Redesigning a nanobody's contacts with an Immunity protein 63 domain-containing protein

The target was an Immunity protein 63 domain-containing protein from Mycobacteriaceae, and the chain used may be only one domain of it. The surface addressed here posed a mixed chemical problem. Leucines and aromatic residues offered a greasy patch, but aspartates and a glutamate sat close by, and exposed backbone groups also needed polar partners. A binder therefore had to bury hydrophobic side chains without leaving charges unanswered. Structures and binding outcomes alike in this account are computed predictions, not experimental findings.

Target sequence: MGPVLSQHGFAPDGATGDIEFGDLPAWSVFYRREDCKLQVCWSAREGGIDFLLASVDAPNEFGLLNKSKKWQFLLLLSDFDDGLSTPALDAAADVWWQWRRALFEAHFPAAHAALLAHE

The binder was a nanobody, and it touched the target mostly through its three variable loops, CDR1 to CDR3. Both chains are numbered sequentially from their first residue, not by an antibody scheme.

Starting nanobody sequence: QVQLVESGGGLVQAGGSLRLSCAASGSSFIIDKMGWYRQAPGKQREVVATSTANGFINYADSVKGRFTISRDNDKNTVDLQMNNLKPEDTADYYCRAIYLTRGSILYRYWGQGTQVTVSS

In the starting model, CDR1 placed Lys33 against the target's Leu76 and Asp79, and CDR2 placed Phe56 over Gln72, Leu77, Leu115 and His118. CDR3 supplied most of the remaining contacts, ranging from Leu100 on the target's leucines to Arg108 paired with Asp81.

The first round combined p.Asn54His + p.Phe56Leu + p.Arg102Tyr. In CDR2, Asn54 had hydrogen-bonded to the target's Gln72, and Phe56 had covered the patch described above. In CDR3, Arg102 had packed on Glu46, Leu64 and Phe73 and formed a salt bridge with Asp50. Were the binder to take on all three, the predicted result would be a loss of binding, so the starting sequence remained the parent. The model gave no reliable pose for the new side chains. Losing the positive charge opposite Asp50 may have contributed, but the three effects cannot be separated.

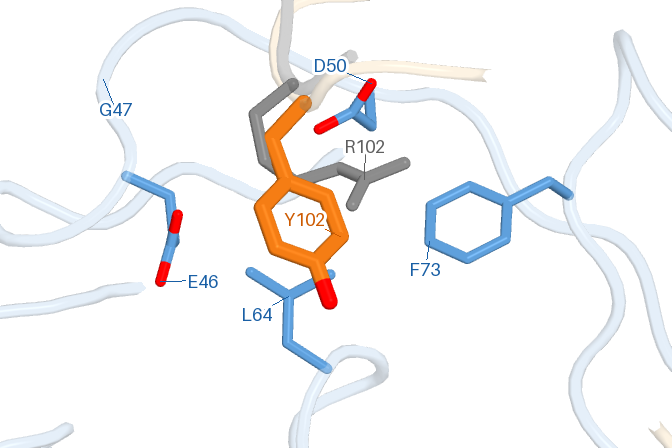
Close-up of p.Arg102Tyr near target residues Glu46, Asp50, Leu64 and Phe73, with the old side chain in gray, the new one in orange and the target's residues in blue. Dashes in these pictures mark polar contacts in a single prediction; the text goes by what most predictions agree on, which may be fewer bonds.

Next came p.Gly103Tyr + p.Ser104Arg + p.Leu106Ile, all in CDR3. The backbone of Gly103 had bonded to the target's Asp50; Ser104 had hydrogen-bonded to Asp50 and the backbone of Ile49 and touched Trp99; Leu106 had rested on Leu75. When the trio was introduced into the parent sequence, predicted binding was improved, and it became the new parent. Tyr103 now packed on the target's Gly47 and Leu89, while Arg104 formed salt bridges with Glu46 and Asp50. Ile106 stayed on Leu75. The added positive charge facing two acids is a plausible reason, though the gain belongs to the trio.

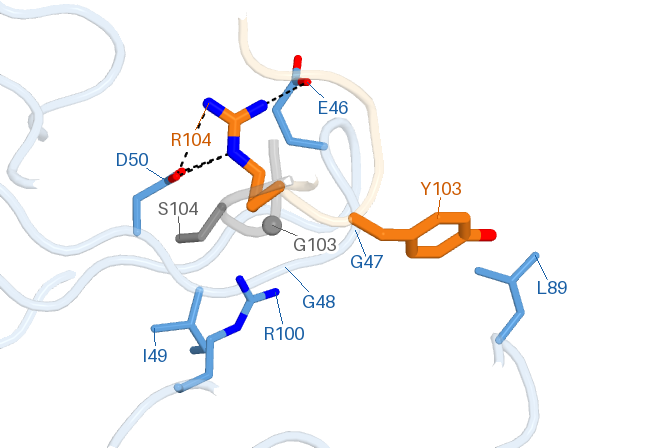
Close-up of p.Ser104Arg and p.Gly103Tyr near target residues Glu46, Gly47, Asp50, Leu89 and Arg100.

The following round tested p.Ile98Pro alone. In CDR3, Ile98 had packed on the target's Leu76 and Asp79. The substitution was expected to lower affinity for the target, and the parent sequence was kept. Pro98 still touched Leu76, but the neighboring Arg96 no longer hydrogen-bonded to the backbone of Asp79. Proline's rigidity may have disturbed the loop around it.

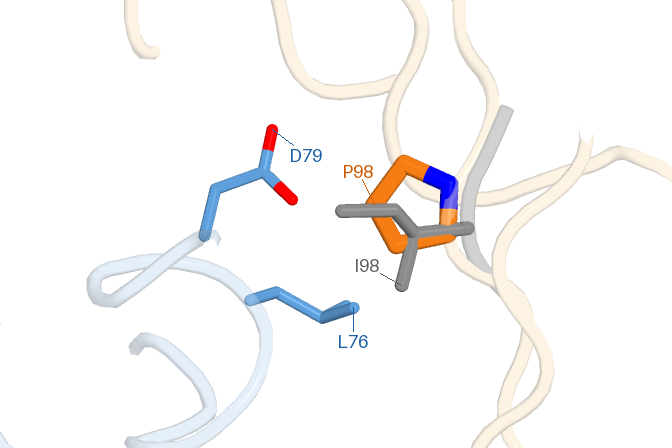
Close-up of p.Ile98Pro near target residues Leu76 and Asp79.

Then p.Lys33Ile + p.Arg104Met + p.Ile105Leu was tried. CDR1's Lys33 had hydrogen-bonded to the backbone of the target's Leu76 and formed a salt bridge with Asp79. In CDR3, Arg104 had paired with Glu46 and Asp50, and Ile105 had packed on Thr86. For this binder, the combination was predicted to hinder binding severely, and it was not carried forward. No trustworthy pose emerged for the new residues. Two positive charges facing target acids had been removed at once, which probably mattered, although the round cannot say which change cost more.

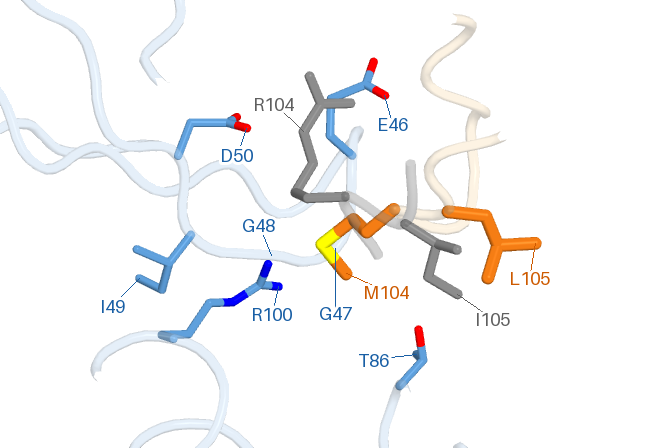
Close-up of p.Arg104Met and p.Ile105Leu, laid onto the earlier design's pose, near target residues Glu46, Asp50, Thr86 and Arg100.

The next substitution was p.Asn54Tyr in CDR2. In the current parent, Asn54 had only grazing contact with the target's Asn66, Lys69, Trp71 and Gln72. The variant's predicted grip on the target was tighter than before, so Tyr54 joined the parent sequence. It packed on Phe73 and Leu76, and the binder's Ile105 also gained contact with Trp96. A large aromatic ring probably suited this greasy spot better than a small polar side chain.

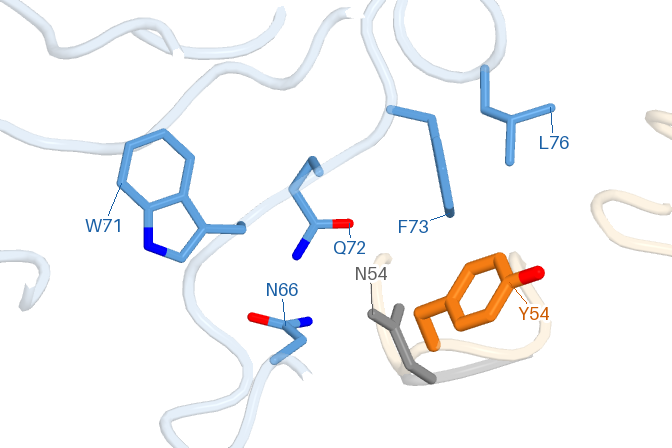
Close-up of p.Asn54Tyr near target residues Trp71, Gln72, Phe73 and Leu76.

p.Lys33Asn was then made on its own. Lys33 still had its bond to the backbone of the target's Leu76 and its salt bridge with Asp79. Benchmarked against the parent sequence, the variant ranked far lower for predicted binding, and Lys33 was retained. The pose of Asn33 was too uncertain to interpret. Asparagine is neutral and shorter than lysine, so it could not replace the charge pairing with Asp79.

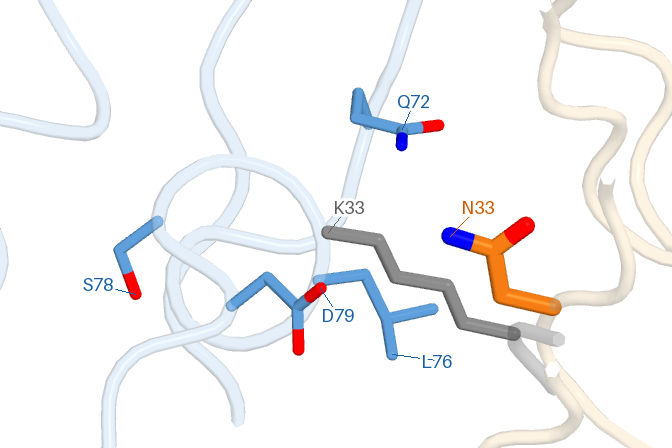
Close-up of p.Lys33Asn near target residues Gln72, Leu76, Ser78 and Asp79.

Another single change, p.Ile106Tyr, addressed the CDR3 residue resting on the target's Leu75. Were the binder to take it on, the predicted result would be essentially no change in binding, and Ile106 stayed in the parent. Tyr106 kept Leu75, added contact with Leu103, and hydrogen-bonded to Asp82 and His107. Meanwhile, the binder's Phe56 lost its packing on Leu77 and His118, which may have offset those gains.

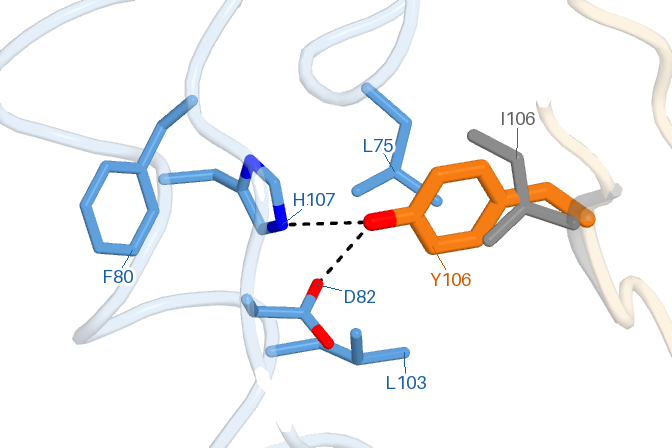
Close-up of p.Ile106Tyr near target residues Leu75, Asp82, Leu103 and His107.

The next pair was p.Asp32Glu + p.Leu100Val. Asp32, in CDR1, had packed on the target's Leu76, while Leu100, in CDR3, had packed on Phe73. When the pair was introduced into the parent sequence, predicted binding was greatly weakened, and neither change was kept. The new side chains had no dependable pose. Valine's smaller side chain may have filled the space beside Phe73 less well, but the contribution of Glu32 remains unknown.

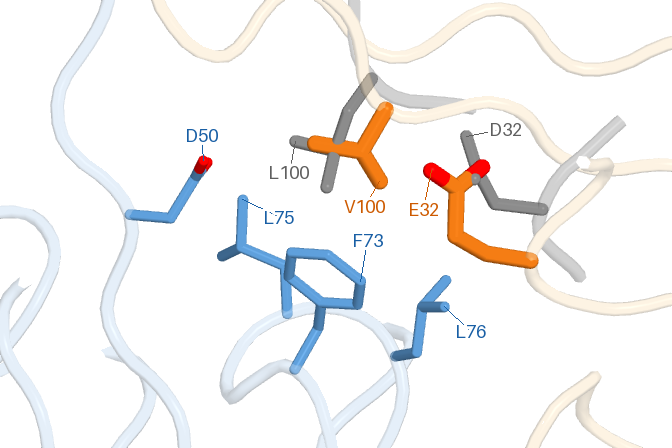
Close-up of p.Leu100Val and p.Asp32Glu near target residues Phe73, Leu75 and Leu76.

p.Arg104Ser followed, alone. Arg104 had packed on the target's Glu46, Gly48, Ile49 and Asp50, with salt bridges to both acids. The substitution was expected to lower affinity for the target by a large margin, so the arginine stayed. Ser104 did form hydrogen bonds to Asp50 and the backbone of Ile49, but it carried no charge to pair with the acids. That loss is the likeliest explanation.

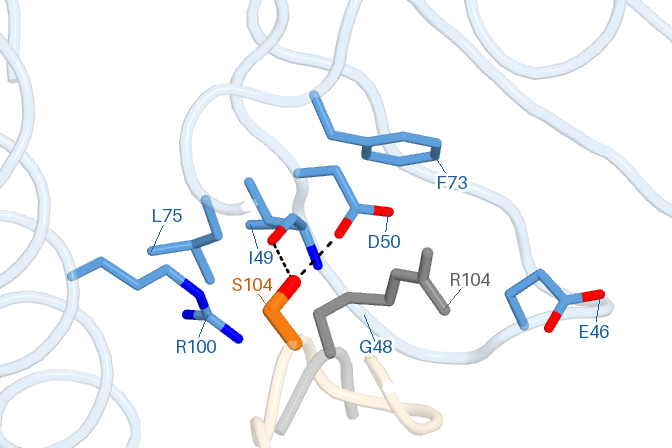
Close-up of p.Arg104Ser near target residues Glu46, Gly48, Ile49 and Asp50.

Another combination was p.Lys33Glu + p.Phe56Arg + p.Ile57Asn. Lys33 had paired with the target's Asp79, Phe56 had packed on Gln72, Leu77 and His118, and Ile57, also in CDR2, had made only slight contact with His118. For this binder, the three together were predicted to hinder binding badly, and the parent sequence stood. None of the replacements had a pose clear enough to read. A negative charge at position 33 would be expected to repel Asp79, but the other two changes may also have contributed.

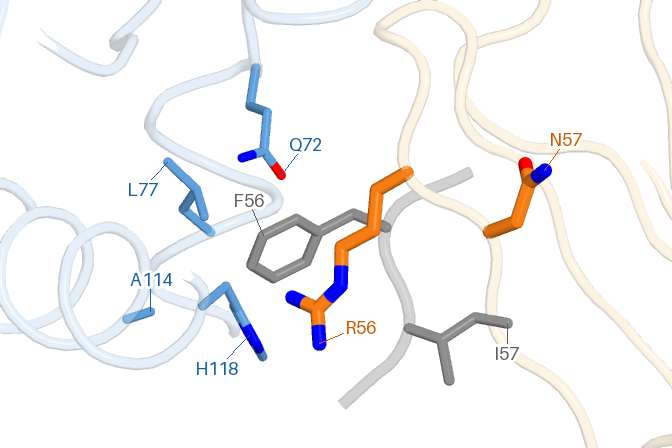
Close-up of p.Phe56Arg and p.Ile57Asn near target residues Gln72, Leu77, Ala114 and His118.

p.Ile98Thr + p.Leu100Phe changed two nearby CDR3 residues. Ile98 had made only marginal contact with the target's Leu76 and Asp79, and Leu100 had packed on Phe73. The variant's predicted grip on the target was tighter than before, and both changes entered the parent sequence. Thr98 now packed on Leu76, while Phe100 covered Phe73, Leu75 and Leu76. The broader aromatic surface offers a reasonable explanation, although the pair was not tested separately.

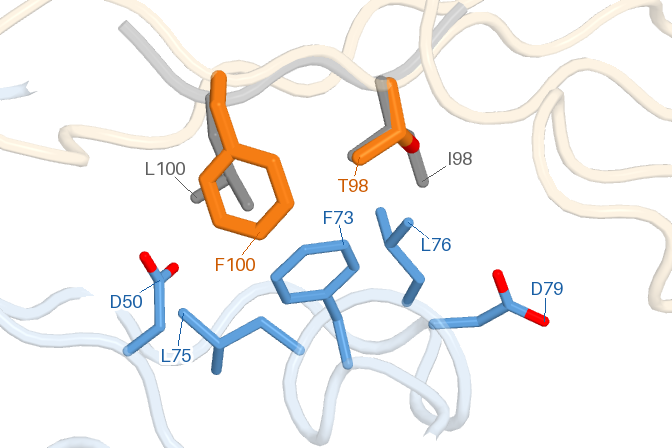
Close-up of p.Leu100Phe and p.Ile98Thr near target residues Phe73, Leu75, Leu76 and Asp79.

The next round paired p.Tyr103Lys + p.Arg104Glu. Tyr103 had packed on the target's Gly47, Leu89 and Trp96, and Arg104 had held Glu46 and Asp50 through salt bridges. Benchmarked against the parent sequence, the double variant ranked far lower for predicted binding and was set aside. Lys103 moved onto Glu46 and Asp50, while Glu104 formed a salt bridge with Arg100. Even so, Glu104 put a negative charge into an acidic neighborhood, which probably outweighed its new partner.

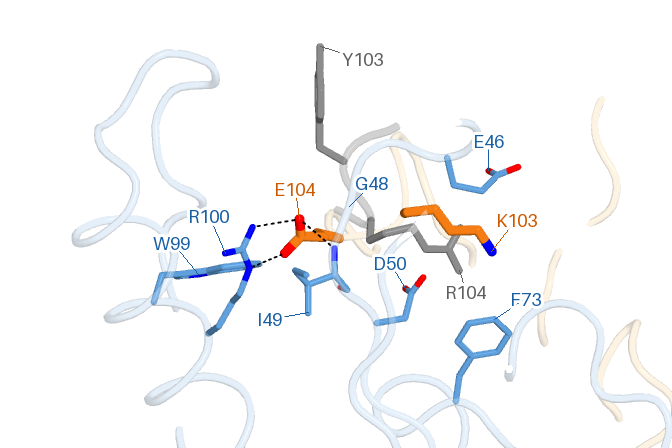
Close-up of p.Arg104Glu and p.Tyr103Lys near target residues Glu46, Ile49, Asp50, Trp99 and Arg100.

p.Arg96Phe + p.Ile106Val was tried next, again in CDR3. Arg96 had hydrogen-bonded to the backbone of the target's Asp79 and formed a salt bridge with Asp81; Ile106 had packed on Leu75. Were the binder to take on both, the predicted result would be a large loss of binding, and the parent was unchanged. Phe96 made only slight contact with Asp79, and Val106 similarly little with Leu75. An uncharged ring could not replace arginine's pairing with Asp81, though the smaller Val106 may share responsibility.

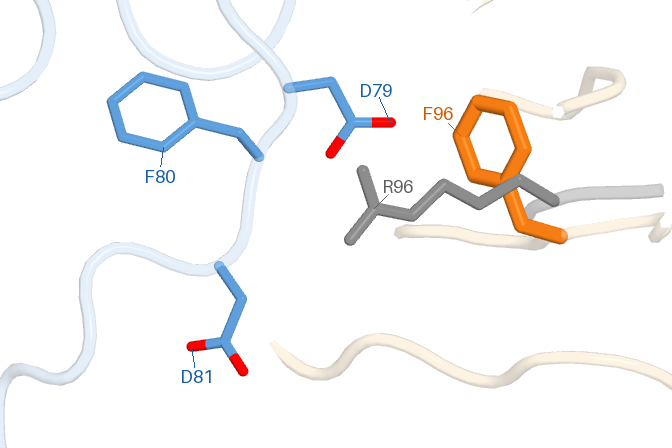
Close-up of p.Arg96Phe near target residues Asp79, Phe80 and Asp81.

The next pair, p.Tyr54Leu + p.Phe100Ile, replaced two aromatic residues. Tyr54 had packed on the target's Phe73 and Leu76, and Phe100 on Phe73, Leu75 and Leu76. When the pair was introduced into the parent sequence, predicted binding was weakened substantially, and both aromatics were retained. The new side chains could not be placed with confidence. The aliphatic replacements probably covered the greasy patch less fully, but the round does not divide the loss between them.

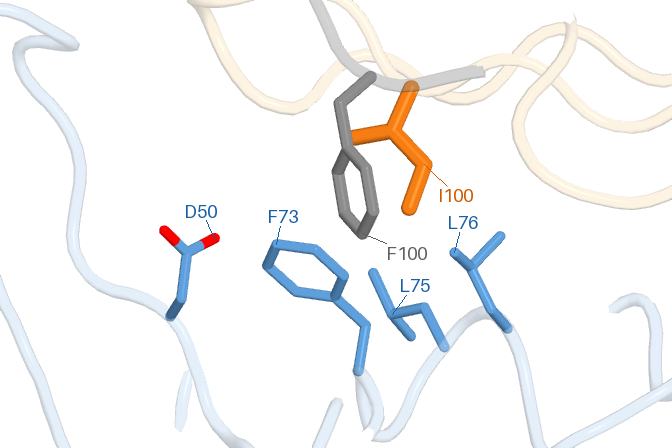
Close-up of p.Phe100Ile near target residues Phe73, Leu75 and Leu76.

p.Arg96Asn then tested that CDR3 position alone. Arg96 still had its bond to the backbone of the target's Asp79 and its salt bridge with Asp81. The substitution was expected to lower affinity for the target, and it was not adopted. Asn96 held no lasting contact with the target. Its short, neutral side chain could not supply the lost charge pairing.

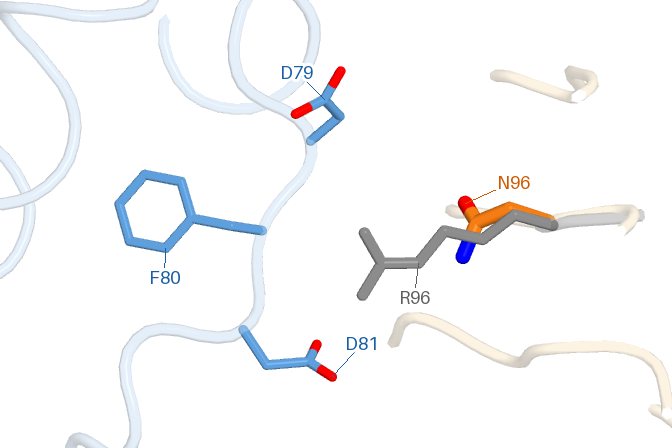
Close-up of p.Arg96Asn near target residues Asp79, Phe80 and Asp81.

The next round joined p.Asp32Asn + p.Ile105Arg. Asp32 had packed on the target's Leu76, and Ile105 on Thr86 and Trp96. For this binder, the pair was predicted to hinder binding strongly, and the parent sequence was kept. Asn32 preserved the contact with Leu76, whereas Arg105 touched Thr86 but no longer Trp96. Placing a charged side chain where a greasy one had sat may have been costly, though Asn32 cannot be ruled out as a contributor.

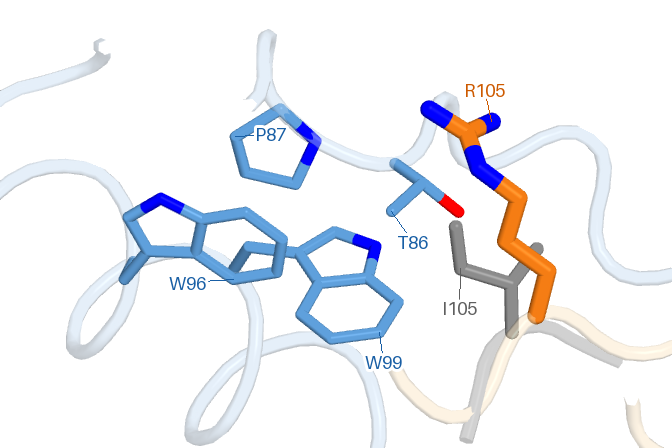
Close-up of p.Ile105Arg near target residues Thr86, Pro87, Trp96 and Trp99.

That was the end of the run, and the best design was the parent sequence carrying p.Asn54Tyr + p.Ile98Thr + p.Leu100Phe + p.Gly103Tyr + p.Ser104Arg + p.Leu106Ile relative to the start. It was predicted to bind far better than the starting nanobody, with a confidently modelled interface.

Best design sequence: QVQLVESGGGLVQAGGSLRLSCAASGSSFIIDKMGWYRQAPGKQREVVATSTAYGFINYADSVKGRFTISRDNDKNTVDLQMNNLKPEDTADYYCRATYFTRYRIIYRYWGQGTQVTVSS

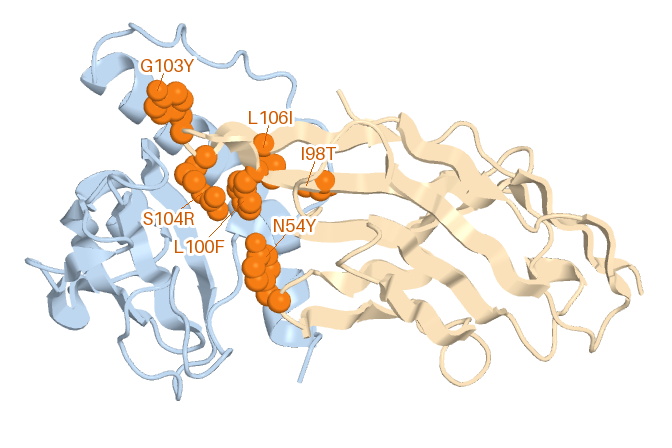
The whole complex, with the target in pale blue, the binder in pale orange and the side chains that differ from the start shown as orange spheres.

Taken together, the predictions favor a binder that answers the target's acids with positive charge and covers its leucines with aromatic rings. Lys33, facing Asp79, and Arg104, facing Glu46 and Asp50, have the clearest support, because neutral replacements made alone were each predicted to cost a great deal. Arg96, near Asp79 and Asp81, also mattered on its own, if less dramatically. Acidic side chains at positions 33 and 104 are best avoided, although they were tried only alongside other changes.

For the greasy patch around Phe73, Leu75 and Leu76, the predictions favor Tyr54, whose gain over asparagine was isolated. Phe100 looks similarly suitable, but its evidence comes from combinations. Phe56, Tyr103 and Ile105 are sensible to keep for their hydrophobic contacts, with the same reservation. Proline at position 98 is a poor choice; threonine was accepted there alongside Phe100. Position 106 is more forgiving, since isoleucine and tyrosine were predicted to perform about equally, although valine appeared in a losing pair. Asp32 is also best left alone for now, as both of its replacements came with large predicted losses that other substitutions may explain.